The target is a collagen triple helix repeat protein from Nocardia, possibly just one domain of it. Its site combines short strands with neighbouring loops, and the binder is a nanobody, numbered sequentially along its chain. All structures and binding effects here are computed predictions, not experimental measurements.

Target sequence: MPTCEPGLYVPIPGPPGPPGLAGPPGPPGPPGSGGEAVIVTGAAGSVLSGHRAVVRRPDGTYLYASCDDPTHLTLPIGITANAALAGDPVQVVMFGEMTDPSWAWTPGPIFLGAAGALTQSVPSDPAVFLAQLAAATAATTLFVHRTPSIALT

Starting nanobody: QVQLQESGGGLVQAGGSLRLSCAKSGRTSIIEATGWFRQAPGKEREFVAAIRSDGSGTNYADSVKGRFTILRDKGMNTAYLQMNSLEPEDTAVYYCAADRSAGGGDRFYDFWGQGTQVTVSS

What does Ala50 to Val do in the nanobody's CDR2? The alanine only grazes target Ser102 and Ala104. Predicted affinity rises, and this mutant becomes the working design. Valine grazes the same residues, so its own contacts do not explain the gain. Elsewhere, binder Arg107 and Trp112 now rest on target Pro27 and Leu21, while binder Arg52 and Phe108 stop packing on target Gln120 and Asn82.

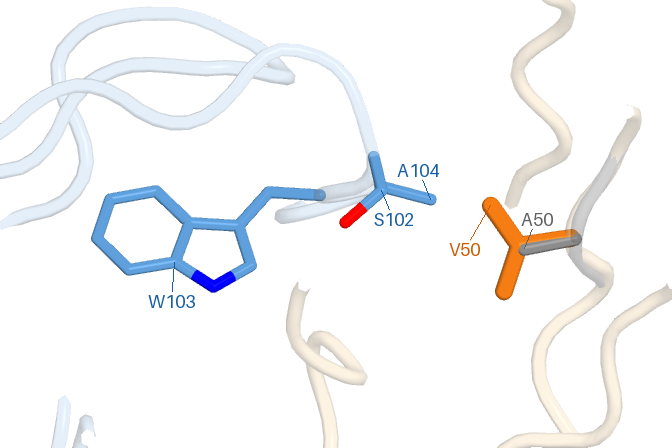
Ala50 to Val near target Ser102, Trp103 and Ala104, with the old side chain gray, the new orange and the target blue. Each close-up shows one of several predicted models, with close polar atoms joined by dashes; the description keeps to bonds found in a majority of the models.

How does CDR3 take Ala102 to Val with Gly103 to Trp? Ala102 lies against target Thr119, and the two positions make backbone-to-backbone hydrogen bonds with target Leu118 and Ala104, respectively. The mutant comes out far behind in the prediction, with no reliable binding pose. Backbones this close probably leave little room for larger side chains.

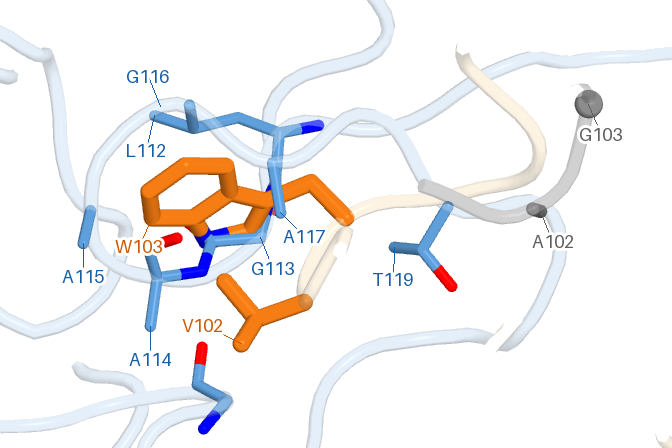
Ala102 to Val and Gly103 to Trp near target Ala114, Ala117 and Thr119.

What about Gly105 to Leu with Asp110 to Ile? In this CDR3 pair, the glycine brushes target His51, Ser102 and Trp103, and the aspartate forms a salt bridge with target Arg52. Predicted affinity falls sharply, and the nanobody cannot be placed with confidence. Leucine may crowd the loop and isoleucine removes a charge, but their effects cannot be separated.

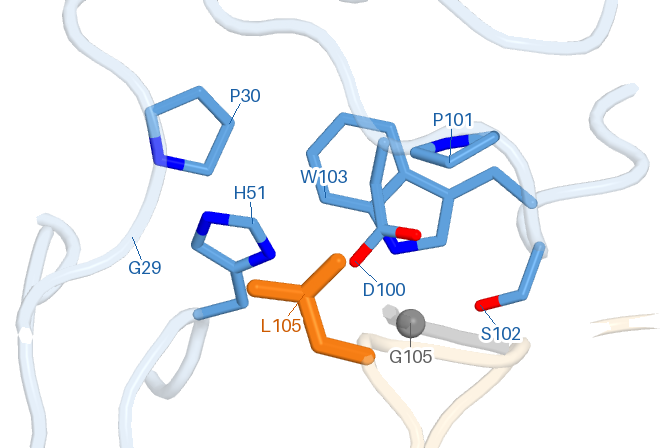
Gly105 to Leu near target His51, Ser102 and Trp103.

What follows from Asp99 to Ser, Ser101 to Phe and Arg107 to Thr? In CDR3, Asp99 pairs with target Arg52, Ser101 hydrogen-bonds to the backbone of target Leu118, and Arg107 leans on target Pro27. The prediction puts this mutant far behind and leaves its position uncertain. Losing both a charge pair and serine's hydroxyl could be responsible.

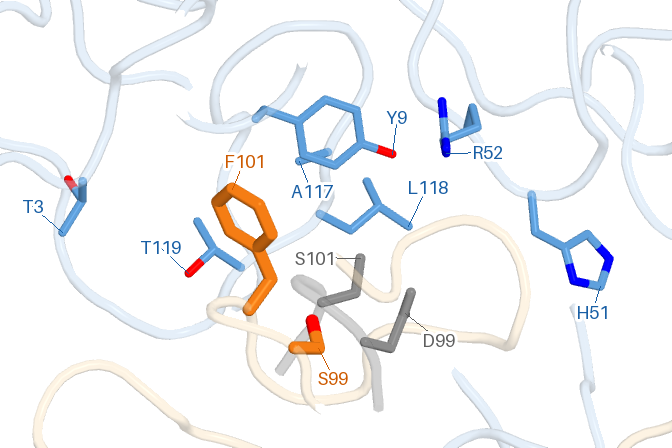
Asp99 to Ser and Ser101 to Phe near target Arg52 and Leu118.

How does CDR2 respond to Thr58 to Pro with Asn59 to Gln? Thr58 skims target Ala104, while Asn59 hydrogen-bonds to the backbone of target Pro101 and Trp103. Predicted affinity falls a long way, and no dependable complex emerges. Glutamine's longer reach may misplace the amide, or proline may distort the binder's backbone.

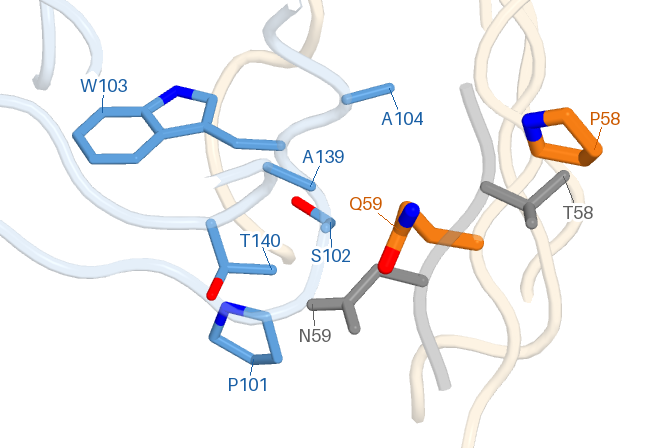
Thr58 to Pro and Asn59 to Gln near target Pro101, Trp103 and Ala104.

What does Gly103 to Phe do alone? The glycine's backbone bonds to that of target Ala104. The mutant comes out far behind in the prediction, without a trustworthy pose. One replacement is enough here, suggesting that this position needs glycine's small size or flexibility.

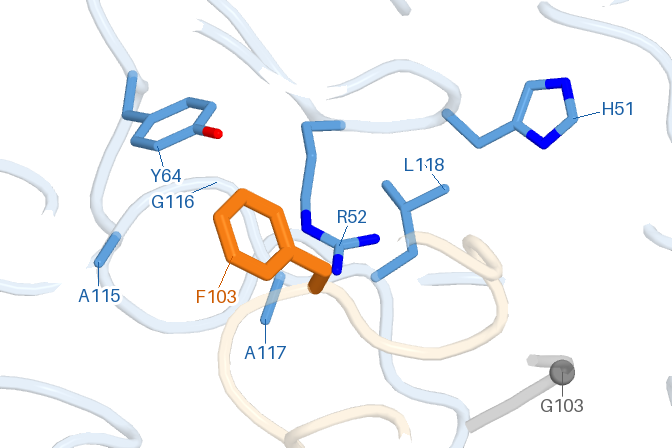
Gly103 to Phe near target His51, Arg52 and Leu118.

And Ala102 to Lys alone? The alanine packs against target Thr119 and pairs backbones with target Leu118. Predicted affinity falls steeply, and the binding position is unresolved. A long, charged side chain probably fits poorly where a methyl group sat.

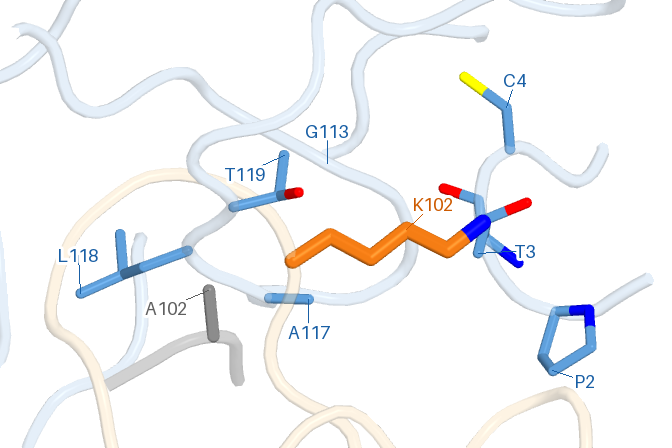
Ala102 to Lys near target Ala117, Leu118 and Thr119.

What comes of Ser56 to Gln, Thr58 to Trp and Asp110 to Gly? The two CDR2 residues lightly touch target Thr106 and Ala104, respectively, and Asp110 bridges to target Arg52. The mutant comes out ahead in the prediction, and all three replacements enter the working design.

In a shifted pose, Gln56 makes a backbone hydrogen bond with target Thr106, Trp58 only skims target Ala104, and Gly110 has no lasting contact. Binder Ser101 gains packing on target Ala117, and binder Arg100 no longer sits close to target Arg52. Relief of that like-charge repulsion may help, though no single replacement can be credited. The Asp110 salt bridge appears dispensable in this setting.

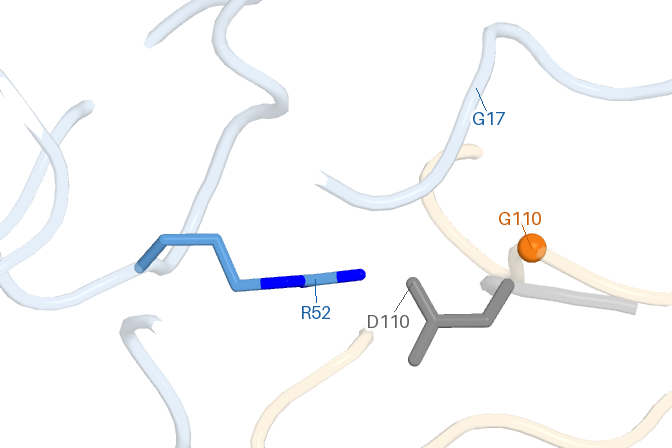
Asp110 to Gly with target Gly17 and Arg52.

How do Ser101 to Gly, Arg107 to Tyr and Tyr109 to Phe fare in CDR3? Ser101 packs on target Arg52 and Ala117 and bonds to the target's Leu118 backbone. Arg107 rests on target Pro27, and Tyr109 grazes target Ser102. The mutant lands far behind in the prediction, with no credible pose. Serine's lost hydrogen bond is one possible cause among several.

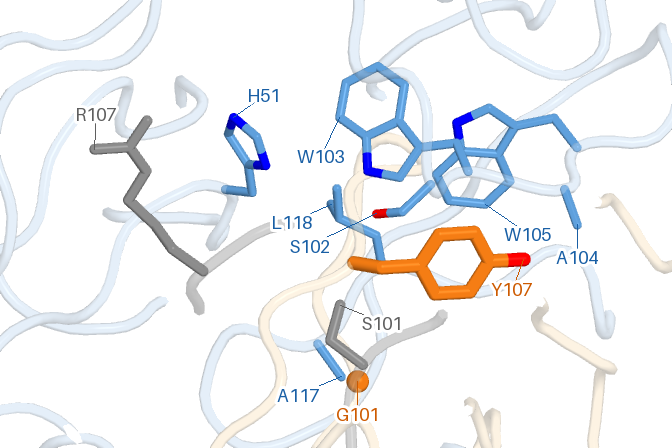
Ser101 to Gly and Arg107 to Tyr near target His51, Trp103 and Leu118.

What if Ser101 to Trp and Gly104 to Phe accompany Arg107 to Tyr? Ser101 and Arg107 start with the same contacts, and Gly104 brushes target Gly50, His51, Arg52 and Trp103. Predicted affinity falls heavily, and the placement is unreliable. The rings may overfill the site, although losing serine or arginine, as in the previous mutant, could suffice.

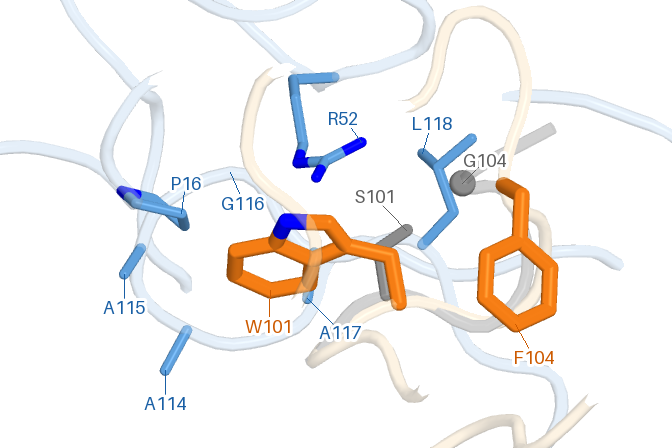
Ser101 to Trp and Gly104 to Phe near target Arg52, Ala117 and Leu118.

What is the effect of Asp99 to Tyr with Gly105 to Pro? Asp99 holds its salt bridge to target Arg52, and Gly105 lightly meets target His51, Asp100, Ser102 and Trp103. In the prediction the mutant comes out far behind, lacking a well-defined pose. Tyrosine cannot supply the negative charge, and proline restricts the loop's shape, so either could be to blame.

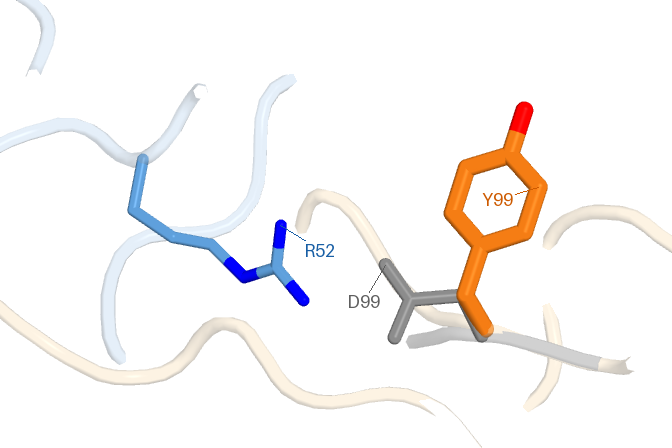
Asp99 to Tyr with target Arg52.

What happens with Val50 to Ala and Asp106 to Gly? Val50 grazes target Ser102, Trp103 and Ala104, while Asp106, in CDR3, makes backbone hydrogen bonds with target Asp100 and Ser102. Predicted affinity rises, and the working design takes both replacements, restoring the original Ala50.

Ala50 remains peripheral, and Gly106 keeps the bond to target Ser102. As the pose shifts, binder Phe37, Ser101 and Ala102 gain packing on target Ser102, Leu118 and Thr119, respectively. Binder Phe47, Arg52 and Ser101 lose packing on target Pro101, Ala104 and Ala117. Removing an acid near target Asp100 may ease repulsion, or glycine may let the loop settle, but neither replacement is tested alone here.

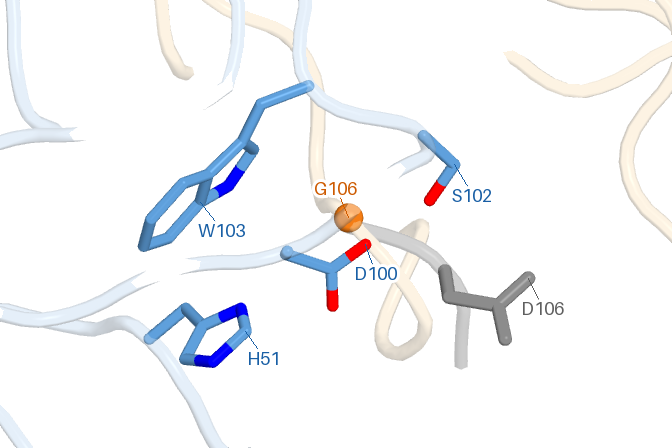
Asp106 to Gly near target Asp100, Ser102 and Trp103.

Where do Asn59 to Arg, Arg107 to Leu and Tyr109 to Ser lead? Asn59 bonds to the backbone of target Pro101 and Trp103 and packs on target Ala104. Arg107 now lies on target Pro28 and hydrogen-bonds with target Ala81 and Asp100, while Tyr109 skims target Arg52 and Ser102. Predicted affinity falls far, with no convincing complex. Disrupted hydrogen bonding at binder position 59 or 107 is a plausible cause.

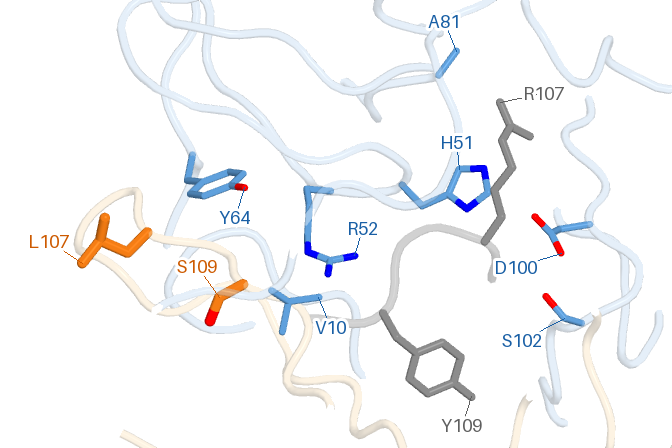
Arg107 to Leu and Tyr109 to Ser near target Arg52, Ala81 and Asp100.

What about the binder's Arg52 to Gln with Phe108 to Ile? This CDR2 arginine hydrogen-bonds to target Thr106 and Gln120 and packs on the latter. Phe108, in CDR3, covers target Gly50, His51, Asn82 and Ala83 and makes a backbone bond with target Arg52. The mutant comes out far behind in the prediction, and its pose is in doubt. Glutamine may lack the reach, or isoleucine the broad, flat face.

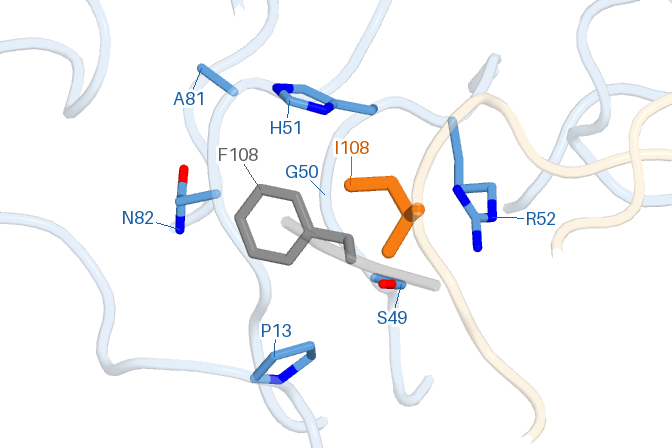
Phe108 to Ile near target Gly50, His51 and Asn82.

How do Gly103 to Tyr, Gly105 to His and Tyr109 to Phe combine? The glycines make backbone bonds with target Ala104 and His51, respectively, and Tyr109 grazes target Arg52 and Ser102. Predicted affinity falls markedly, and no firm pose is found. Crowding seems likely, given the earlier result with phenylalanine alone at binder position 103.

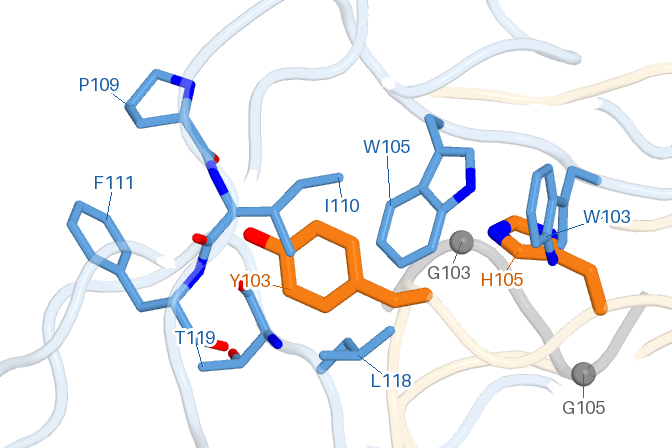
Gly103 to Tyr and Gly105 to His near target Trp103, Trp105 and Leu118.

What does Ser29 to Arg do in CDR1? The serine has no persistent contact with the target. The mutant comes out about level in the prediction and is not kept. Arginine finds no steady partner either, which probably explains the result, although the pose shifts and binder Phe47 regains target Pro101.

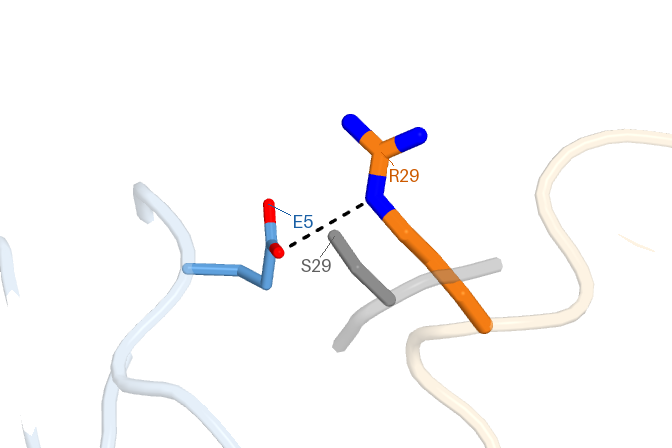
Ser29 to Arg with target Glu5.

The best design overall is therefore the working design carrying Ser56 to Gln, Thr58 to Trp, Asp106 to Gly and Asp110 to Gly. It comes out far ahead of the start in the prediction, with a confidently modelled interface.

Its sequence: QVQLQESGGGLVQAGGSLRLSCAKSGRTSIIEATGWFRQAPGKEREFVAAIRSDGQGWNYADSVKGRFTILRDKGMNTAYLQMNSLEPEDTAVYYCAADRSAGGGGRFYGFWGQGTQVTVSS

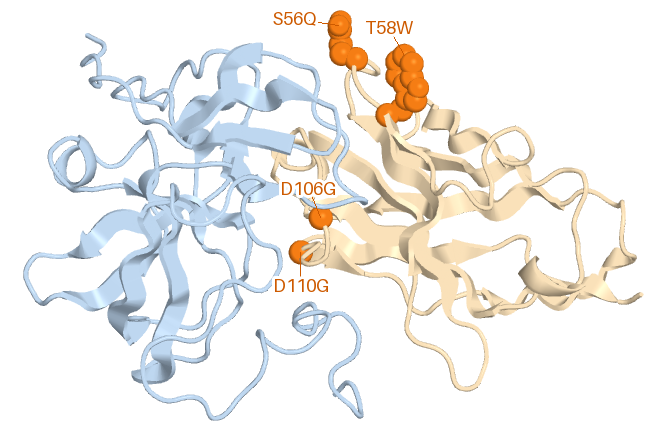
The final complex, with the target pale blue, the binder pale orange and side chains that differ from the start as orange spheres.

What does this target want from a binder? The predictions favor a slim, flexible CDR3 that bonds closely to the target's backbone: serine at 101 and alanine at 102 against target Leu118, and glycines at 103, 105 and 106 against target Ala104, His51 and Ser102. Single replacements support this most directly at 102 and 103.

On less direct evidence, they favor keeping acidic Asp99 opposite target Arg52, the long Arg107 reaching target Ala81, and aromatic Phe108 over target Gly50 and His51. In CDR2, polar Arg52 and Asn59 bond to the target's Thr106 and Gln120 and its Pro101–Trp103 backbone, respectively, while framework Phe37 and Phe47 pack on target Ser102. Binder positions 29, 50, 56, 58 and 110 allow some variation. The changes to avoid, by these predictions, are added bulk across binder positions 101 to 105 and combinations that strip away these polar and aromatic anchors.